# Reviewing an antibody Fv against a mixed-charge helix-and-loop surface on an XRE family regulator

The target was an XRE family transcriptional regulator from Cytophagales, possibly one domain of a longer protein; the family is known for helix-turn-helix DNA binding. The site posed a mixed chemical problem. Y33, V36, I37 and P38 offered nonpolar or aromatic surface, but basic K34 and R58 lay among them, and acidic E29, E62, E66 and E67 lined other parts of the site. Greasy surface and charges of both signs thus sat within reach of a single binder.

The structures and the binding outcomes in this review were all computed, not measured.

Target: MGHNRDLGYVKAFGKHLKRLRLAKSLSQEELSYKCVIPTSQIGRFERGERSPTLNTIRILAEGLGEEPSKLLEFKYKVKRDL

Starting binder, an antibody Fv: VH: EVKLLESGPGLVQPSQTLSLTCTVSGFSLTDSLISWVRQPPGKGLEWIAAIGGDRIKRYNSALKSRLSINRDTSKSQVFLKMNSLQTEDTAIYFCTRKGPGGTTDYWGPGTMVTVSS VL: DIQMTQSPPSLSASLGDKVTITCQASQDISKHLAWYQQKPGKAPRQLIRYASILQLGTPSRFSGSGSGRDFSFSISNVASEDIASYYCLQDYKVPTFGAGTKLEIK

A model of the two together, with the target as the first chain:
């Protein structure tokens, strides 16, 4: 189910997610607890190994105490031939 | 249907260990946060402990030295142990569930525990 | 630990009144605040999550607001079925409840 993914974008999201979590001084386990999402899944999102669904983005934002739009506020340069 | 049911000893003596079981159905423990909350008669609610989907545990800071929470996923059960009981531990004990995203909230009916000699 | 100071401890209201209950956190908890209703002899029920989001089945006359340290819960058009105790809960860190507010109808 990953054939529609831009892996560069997913990795950029994961880096941004990690930055937001660290800015809140939360471990992956603490965010896992707040979101009721397995710690391993938090790690997979942060490493760009899994693309979260729209609902998962909302859940992560609530756990971080952020608006959902904040999770998408990161820079990403689209690769050529888009 | 999501269901939670607490079971426990009812009456226990001071200094003994309380063992409570929350038996669940209608959902998987691996994607749930199960918490214990107690309420002394005529008083407010007190959060006690929780265990998450990957067995991350949290305890009330004042009670932590006396508490142990565990689960058995294959039996759909969550266990709370509390050592060194005192009369102040007399309360109704509830288990509660939050599912993925923390957006759902289900409670058992509670079980009364009386600590008395 | 985060202390939640809930006010008032009790309220008496007439049918149709608007009532307001407050909770103050001892530190910033963002919007990690829920409101619970407990009717006599029953288990609690979550009415509001994330400070202001109504749970499924919560009547629209209930509302919550606030962020940071100061939070409010209101019932407009109080009805007889609203006789209950109400509690805030923070889950930003180790969860803690407010002391509760008992609502009675005159």
């Amino acid at each position: 189910m990953g054939h529609n993914r831009d892996l560069g974008y997913v990795k950029a999201f994961g880096k941004h997610l990690k930055r937001l979590r660290l800015a809140k001084s939360l471990s992956q386990e603490e965010l896992s607890y707040k979101c009721v999402i397995p710690t391993s899944q938090i790690g997979r999102f942060e490493r760009g190994e899994r693309s979260p669904t729209l609902n998962t983005i909302r859940i992560l934002a609530e756990g971080l105490g952020e608006e959902p739009s904040k999770l998408l506020e990161f820079k990403y340069k689209v690769k050529r031939d888009l | 249907e999501v269901k939670l049911l607490e079971s426990g000893p009812g009456l226990v003596q001071p200094s003994q260990t309380l063992s409570l079981t929350c038996t669940v159905s209608g959902f998987s423990l691996t994607d749930s946060l199960i918490s214990w909350v107690r309420q002394p008669p005529g008083k407010g609610l007190e959060w006690i402990a929780a265990i998450g989907g990957d067995r991350i545990k949290r305890y009330n800071s004042a009670l932590k030295s006396r508490l142990s929470i565990n689960r058995d996923t294959s039996k759909s059960q969550v266990f709370l142990k509390m050592n060194s009981l005192q009369t102040e531990d007399t309360a109704i004990y509830f288990c509660t569930r939050k599912g993925p995203g923390g957006t759902t909230d289900y409670w058992g009916p509670g079980t009364m525990v009386t600590v008395s000699s | 630990d985060i202390q939640m100071t809930q006010s008032p401890p009790s309220l008496s209201a007439s049918l149709g009144d608007k009532v307001t209950i407050t909770c103050q956190a001892s530190q910033d908890i963002s919007k990690h605040l829920a409101w619970y209703q407990q009717k006599p002899g029953k288990a609690p029920r979550q009415l509001i999550r994330y400070a202001s989001i109504l749970q499924l089945g919560t009547p629209s006359r209930f509302s919550g607001s606030g962020s940071g340290r100061d939070f409010s819960f209101s019932i407009s058009n109080v009805a007889s079925e609203d006789i209950a105790s109400y509690y805030c809960l923070q889950d930003y860190k180790v969860p803690t409840f407010g002391a509760g507010t008992k609502l009675e109808i005159k």

Binder residues carry the prefix H: or L: for the heavy or light chain; target residues carry none. Numbering runs sequentially along each chain, not by an antibody scheme.

In the starting model, H:L33 packed against Y33 and V36, H:D54 hydrogen-bonded to T39, and the backbone of H:G101 bonded to the backbone of C35. On the light chain, L:K31 and L:R49 formed salt bridges with E67 and E62. This design was the first incumbent, and each step was judged against the incumbent of the moment.

## H: L to V at position 33

This substitution in CDR-H1 exchanged one aliphatic side chain for a smaller one. It was expected to leave binding about as it was, so the incumbent stayed. H:L33 had packed on Y33 and V36, and H:V33 still did. The likely reason is that valine kept the nonpolar character that suits these neighbors.

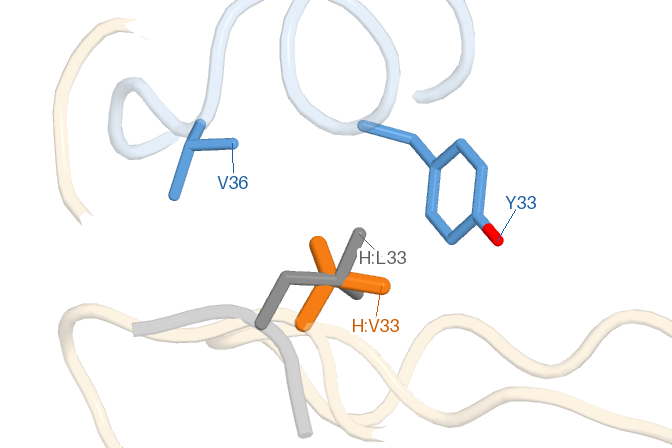
Close-up of L to V at position 33 of the heavy chain, with the old side chain gray, the new one orange and target residues Y33 and V36 blue. Throughout, dashed lines are the polar contacts of just the one model drawn; only those that persist from model to model count as bonds in the text.

## H: G to A at position 101

This substitution added a methyl group in CDR-H3. The predicted binding call was a loss, and the incumbent was kept. H:G101 had shared a backbone-to-backbone hydrogen bond with C35. In the new model that bond was gone, the whole pose had shifted, and H:A101 lay only at the margin of E62, E66 and E67. H:D54 also lost T39, and L:K31 lost its salt bridge with E67. The added bulk may have been poorly tolerated at this close backbone contact.

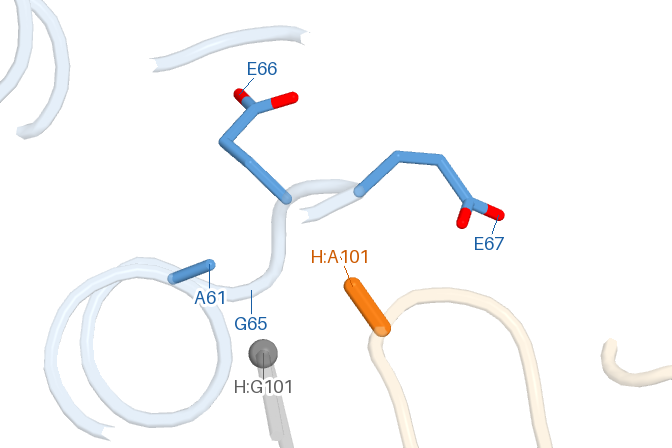
Close-up of G to A at position 101 of the heavy chain, with the old binder laid onto the new pose and target residues A61, G65, E66 and E67 shown.

## H: D to N at position 54

This CDR-H2 substitution removed a negative charge but kept a polar side chain of similar size. Predicted engagement of the target persisted much as before, and the incumbent stayed. H:D54 had packed on P38 and hydrogen-bonded to T39, including its backbone. H:N54 bonded instead to S32, T39 and the backbone of E29. Asparagine's ability to hydrogen-bond without a charge probably made up for the contacts it gave up.

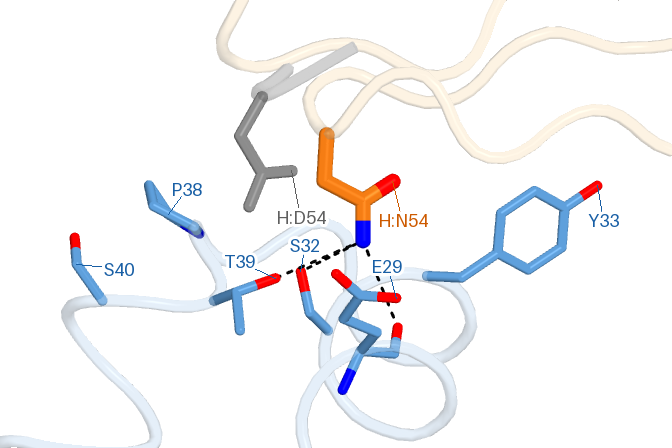
Close-up of D to N at position 54 of the heavy chain, with target residues E29, S32, Y33, P38, T39 and S40.

## H: D to T at position 31, with L to V at position 33

Both substitutions fell in CDR-H1. The pair was expected to leave binding essentially as it was, and neither was carried forward. At position 31, aspartate and threonine alike sat at the edge of V36 without a firm contact. At position 33, valine again packed on Y33 and V36 as leucine had. With the contacts so little altered, a flat result is unsurprising.

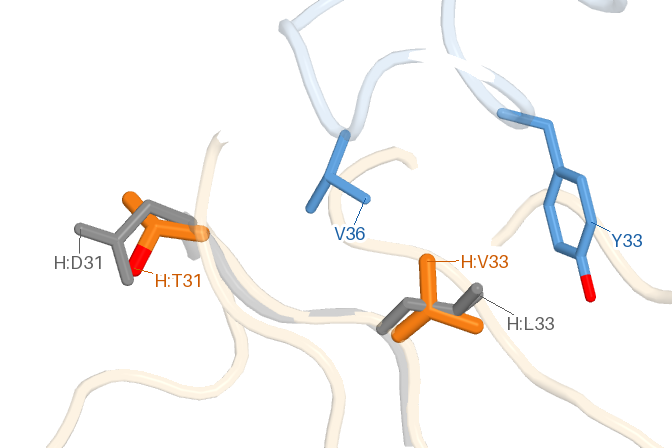
Close-up of D to T at position 31 and L to V at position 33 of the heavy chain, with target residues Y33 and V36.

## L: R to K at position 49

This framework substitution replaced one basic side chain with another. The predicted binding call was no real change, and the incumbent stayed. L:R49 had formed a salt bridge with E62 while lying near the like-charged R58; L:K49 kept the salt bridge. Around it, L:H32 gained contacts with K34, while L:K31 lost its salt bridge with E67. Retaining a positive charge opposite E62 plausibly mattered more than which basic residue supplied it.

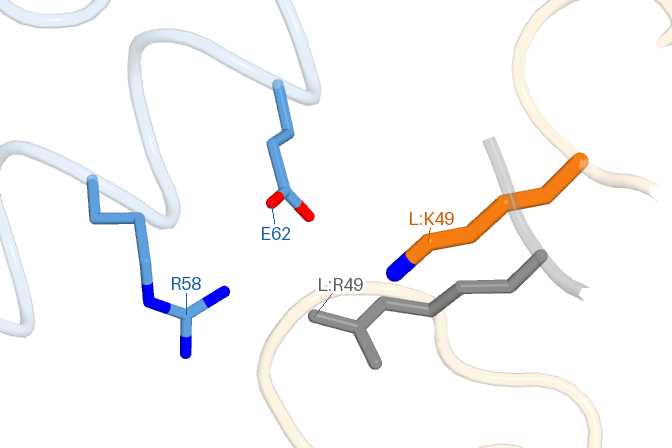
Close-up of R to K at position 49 of the light chain, with target residues R58 and E62.

## H: G to K at position 102

This substitution gave a CDR-H3 glycine a long, basic side chain. Predicted engagement of the target intensified, and the variant became the new incumbent. H:G102 had only grazed V36, whereas H:K102 packed on both V36 and K34. The probable benefit was reach: a long side chain covered surface that glycine could not. Charge is a poor explanation, since K34 is also basic.

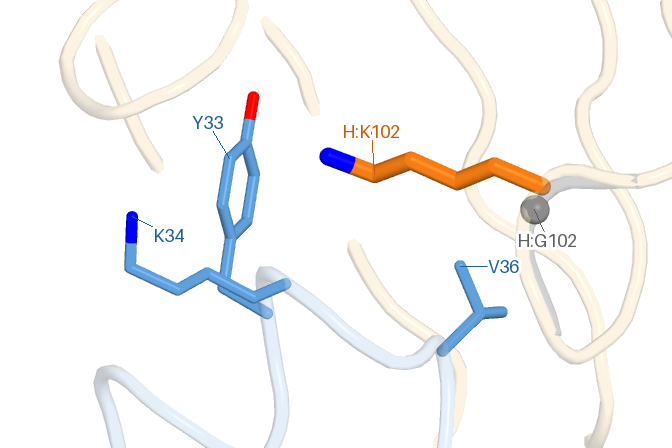
Close-up of G to K at position 102 of the heavy chain, with target residues Y33, K34 and V36.

## L: Y to F at position 92

This CDR-L3 substitution removed a hydroxyl group from an aromatic ring. It was expected to leave binding about the same, and the incumbent, now carrying H:K102, was retained. L:Y92 had packed on K34 and hydrogen-bonded to it through its own backbone. L:F92 kept the backbone bond but not the packing. Because that bond does not depend on the side chain, its survival may explain the small effect.

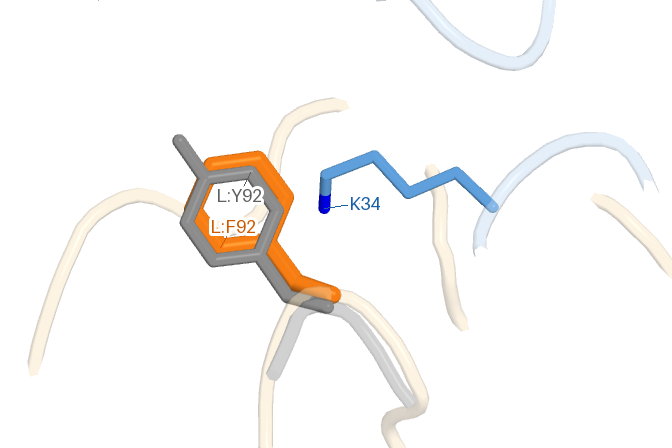
Close-up of Y to F at position 92 of the light chain, with target residue K34.

## L: Y to F at position 50

The same loss of a hydroxyl was made in CDR-L2. The predicted binding call was no clear change, and the incumbent stayed. L:Y50 had packed on E62 and hydrogen-bonded to its backbone. L:F50 could not make that bond with its side chain, but it still packed on E62. The ring contact was apparently enough to hold the prediction level.

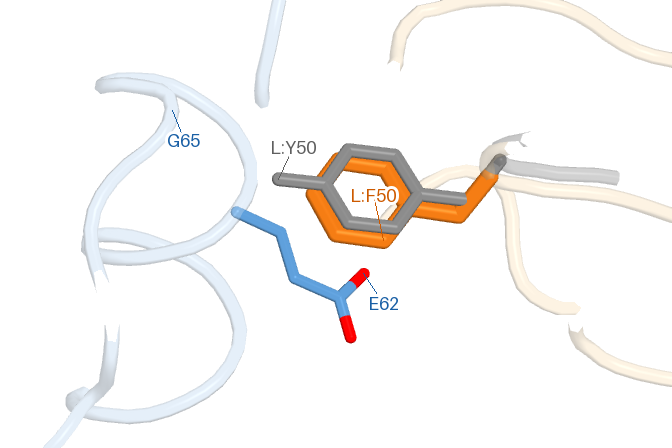
Close-up of Y to F at position 50 of the light chain, with target residues E62 and G65.

## L: R to F at position 49

This substitution put an uncharged aromatic ring at the framework position occupied by arginine. Predicted engagement of the target waned severely, and the incumbent was kept. L:R49 had formed a salt bridge with E62; L:F49 made no lasting contact with the target. Phenylalanine carries no charge to pair with E62, which is the likeliest reason for the large loss, especially as lysine had held level here.

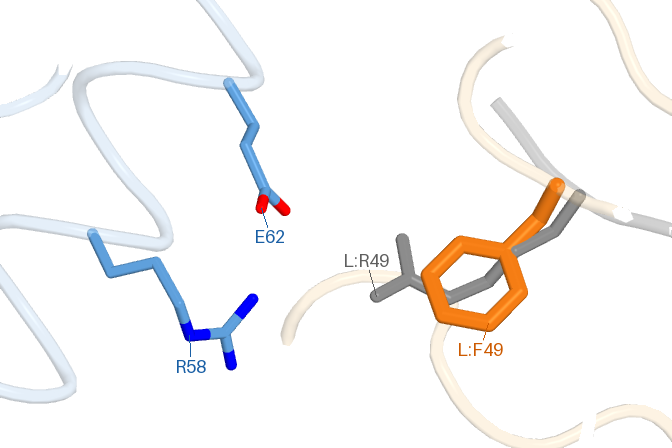
Close-up of R to F at position 49 of the light chain, with target residues R58 and E62.

## H: T to I at position 103

This CDR-H3 substitution replaced a small polar side chain with a nonpolar one. It was expected to leave binding roughly unchanged, and it was not carried forward. H:T103 had lain at the fringe of R58, while H:I103 packed on I59. That is a sensible nonpolar pairing, yet the contacts do not show why it brought no predicted benefit.

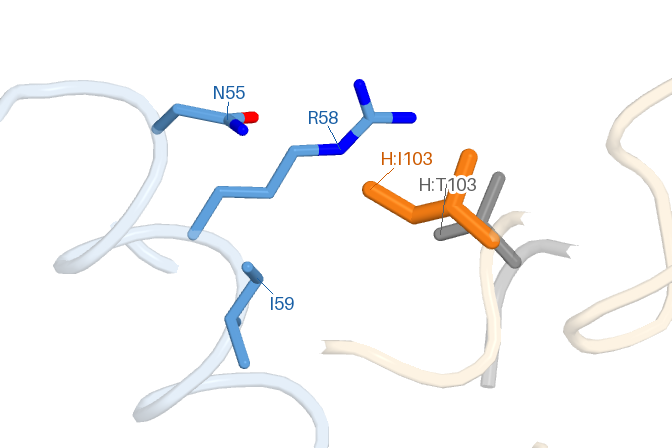
Close-up of T to I at position 103 of the heavy chain, with target residues N55, R58 and I59.

## H: G to F at position 52, with L: H to N at position 32

One substitution placed an aromatic ring in CDR-H2; the other changed a polar residue in CDR-L1. The predicted binding call was a gain, and the pair became the new incumbent. H:G52 had made no lasting contact, but H:F52 packed on S32, V36, I37 and P38. Meanwhile L:N32 lost the hydrogen bond to the backbone of E62 and the packing on G63 that L:H32 had made, and H:D54 lost its contacts with P38 and T39. The new nonpolar packing is the likelier source of the gain, but the two changes were not tested apart.

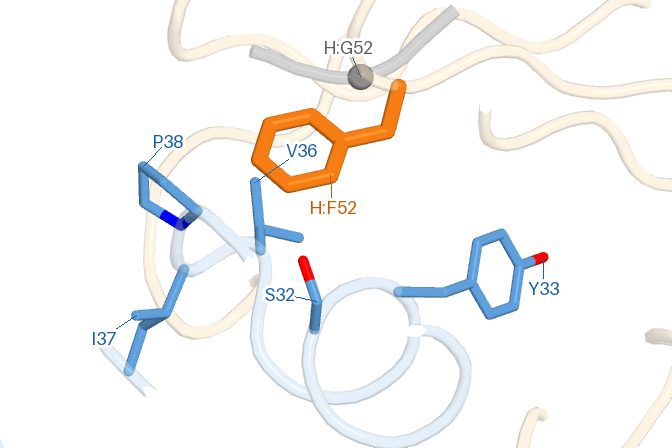
Close-up of G to F at position 52 of the heavy chain, with target residues S32, Y33, V36, I37 and P38.

## H: T to D at position 103

This substitution gave the CDR-H3 position a negative charge. Predicted engagement of the target intensified, and the variant became the new incumbent. H:T103 had only skirted R58; H:D103 formed a salt bridge with it. The acidic side chain also lay near E62, a like charge, and contacts between L:S30 and G65 disappeared. The opposite charge on R58 probably outweighed both costs.

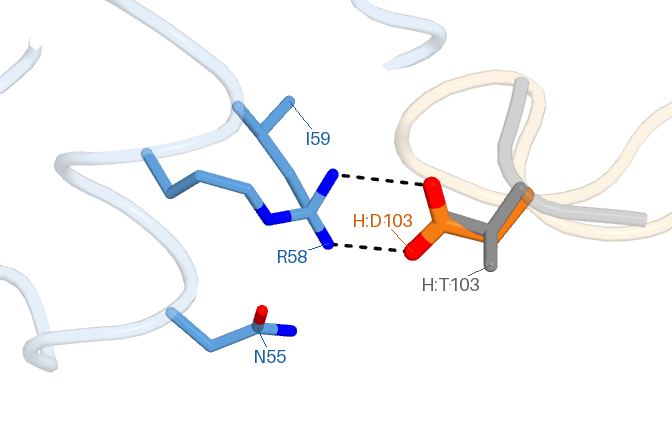
Close-up of T to D at position 103 of the heavy chain, with target residues N55, R58 and I59.

## L: N to Q at position 32

This CDR-L1 substitution lengthened a polar side chain while keeping its amide. It was expected to leave binding as it was, so asparagine remained. L:N32 had only brushed E62. L:Q32 hydrogen-bonded to K34 and to the backbones of E62 and G63, and packed on G65. The contacts do not account for the flat result; more of them did not translate into a predicted gain.

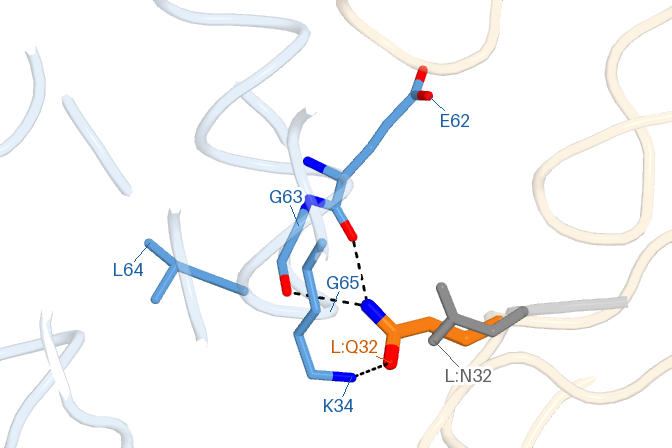
Close-up of N to Q at position 32 of the light chain, with target residues K34, E62, G63, L64 and G65.

## H: G to E at position 99, with L: Y to E at position 50

Both substitutions introduced acidic side chains, one in CDR-H3 and one in CDR-L2. The predicted binding call was a loss, and the incumbent was retained. H:E99 found no lasting partner, while L:E50 still packed on E62, as L:Y50 had. Elsewhere H:K102 lost V36 and K34, and H:G101 lost its backbone bond with C35. Placing glutamate against E62 may have contributed through like-charge repulsion, but the pair cannot be separated.

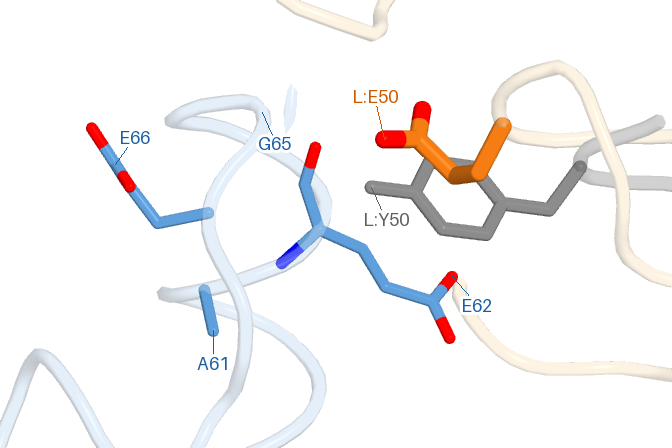
Close-up of Y to E at position 50 of the light chain, with target residues A61, E62, G65 and E66.

## H: D to T at position 31

This CDR-H1 substitution was made alone on the incumbent. Predicted engagement of the target persisted essentially unchanged, and aspartate stayed. Both H:D31 and H:T31 came no closer than the edge of V36. A side chain with so little contact would be expected to have little influence.

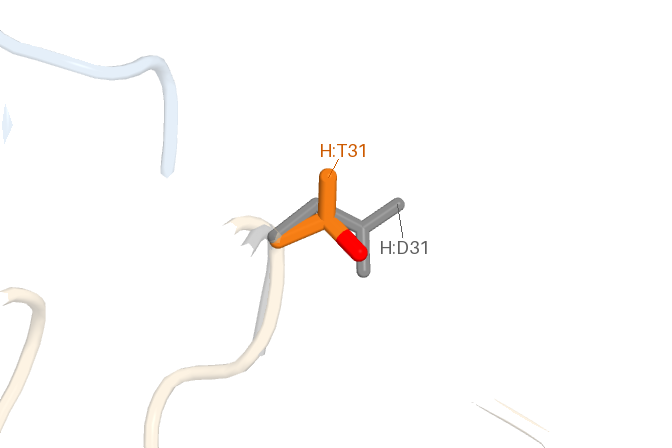
Close-up of D to T at position 31 of the heavy chain, where no target residue is close enough to be drawn.

## H: F to K at position 52, with L: Y to H at position 92

This pair replaced two aromatic side chains, in CDR-H2 and CDR-L3. It was expected to weaken binding, and the incumbent was kept. H:F52 had packed on S32, V36, I37 and P38. H:K52 lost P38 but touched Y33 and hydrogen-bonded to S32 and the backbone of I37. L:H92 kept the backbone bond to K34. Lysine may suit this largely nonpolar patch less well than phenylalanine, though the histidine could also have contributed.

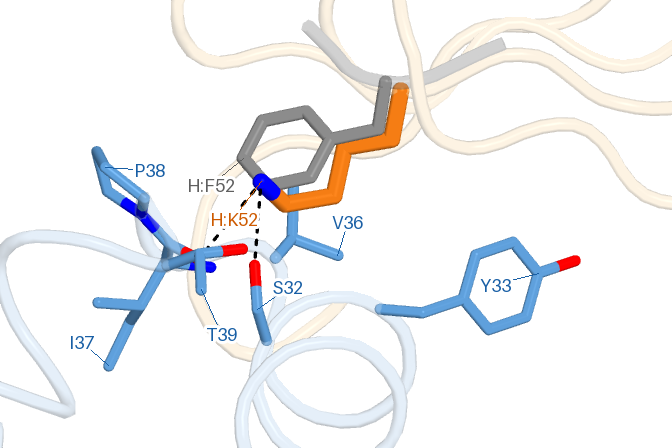
Close-up of F to K at position 52 of the heavy chain, with target residues S32, Y33, V36, I37, P38 and T39.

## L: Y to W at position 92

This substitution enlarged the aromatic side chain in CDR-L3. The predicted binding call was no meaningful change, and tyrosine stayed. L:W92 preserved the backbone hydrogen bond to K34 and added packing on K34, L64 and G65. Why the wider contact brought no predicted gain is not evident from the model.

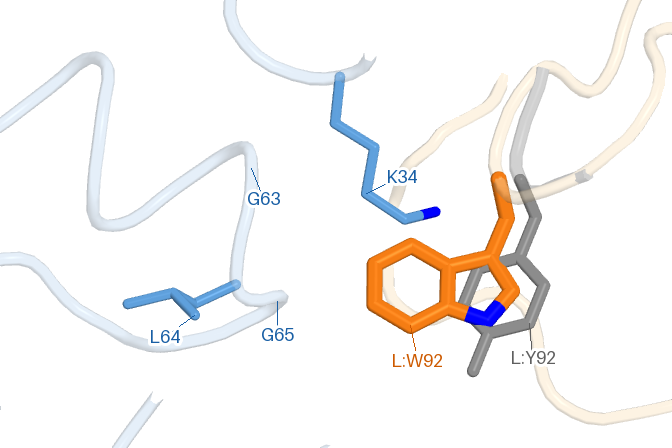
Close-up of Y to W at position 92 of the light chain, with target residues K34, G63, L64 and G65.

## The final design

The overall best was the incumbent set by T to D at H: position 103. It also carried H:K102, H:F52 and L:N32, and was predicted to bind far more strongly than the starting design.

Final binder: VH: EVKLLESGPGLVQPSQTLSLTCTVSGFSLTDSLISWVRQPPGKGLEWIAAIFGDRIKRYNSALKSRLSINRDTSKSQVFLKMNSLQTEDTAIYFCTRKGPGKDTDYWGPGTMVTVSS VL: DIQMTQSPPSLSASLGDKVTITCQASQDISKNLAWYQQKPGKAPRQLIRYASILQLGTPSRFSGSGSGRDFSFSISNVASEDIASYYCLQDYKVPTFGAGTKLEIK

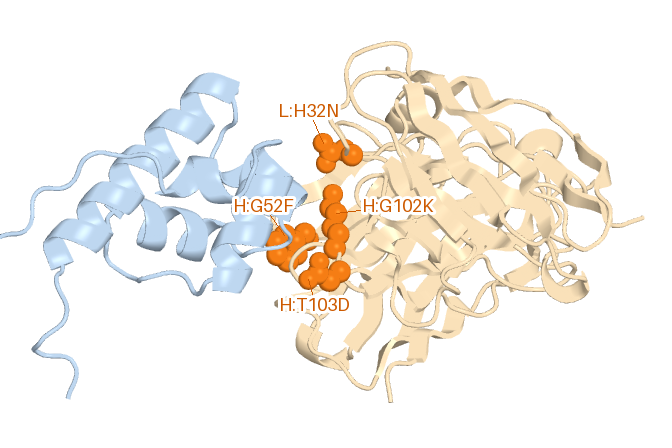
The whole final complex, with the target pale blue, the binder pale orange and the side chains that differ from the start as orange spheres.

## What this target wants from a binder

The predictions favored a heavy chain that covers the nonpolar surface around V36, I37 and P38. An aromatic residue at H: position 52 looked suitable and lysine less so, although both results came from paired substitutions. A long side chain at H:102 helped on its own, with lysine packing across K34 and V36. At H:33, either leucine or valine served against Y33 and V36.

Charge placement mattered as well. The predictions favored a basic residue at L:49 opposite E62: arginine and lysine were comparable, while phenylalanine was severely worse. They also favored an acidic residue at H:103 opposite R58, where isoleucine matched threonine but aspartate improved on it. Acidic side chains at H:99 and L:50 are best avoided together; which one did the harm is unknown.

Glycine at H:101 deserves protection, since even alanine was predicted to cost the backbone bond with C35 and shift the pose. Other positions were more forgiving. Aspartate or threonine served at H:31, aspartate or asparagine at H:54, tyrosine or phenylalanine at L:50, and tyrosine, phenylalanine or tryptophan at L:92. At L:32, asparagine and glutamine ranked alike, while histidine was never compared with them in isolation.

The broader lesson is that extra contacts alone did not ensure a better prediction. The favored approach is to match nonpolar surface with side chains that can cover it, set each charge opposite its counterpart, and leave the close backbone contact undisturbed.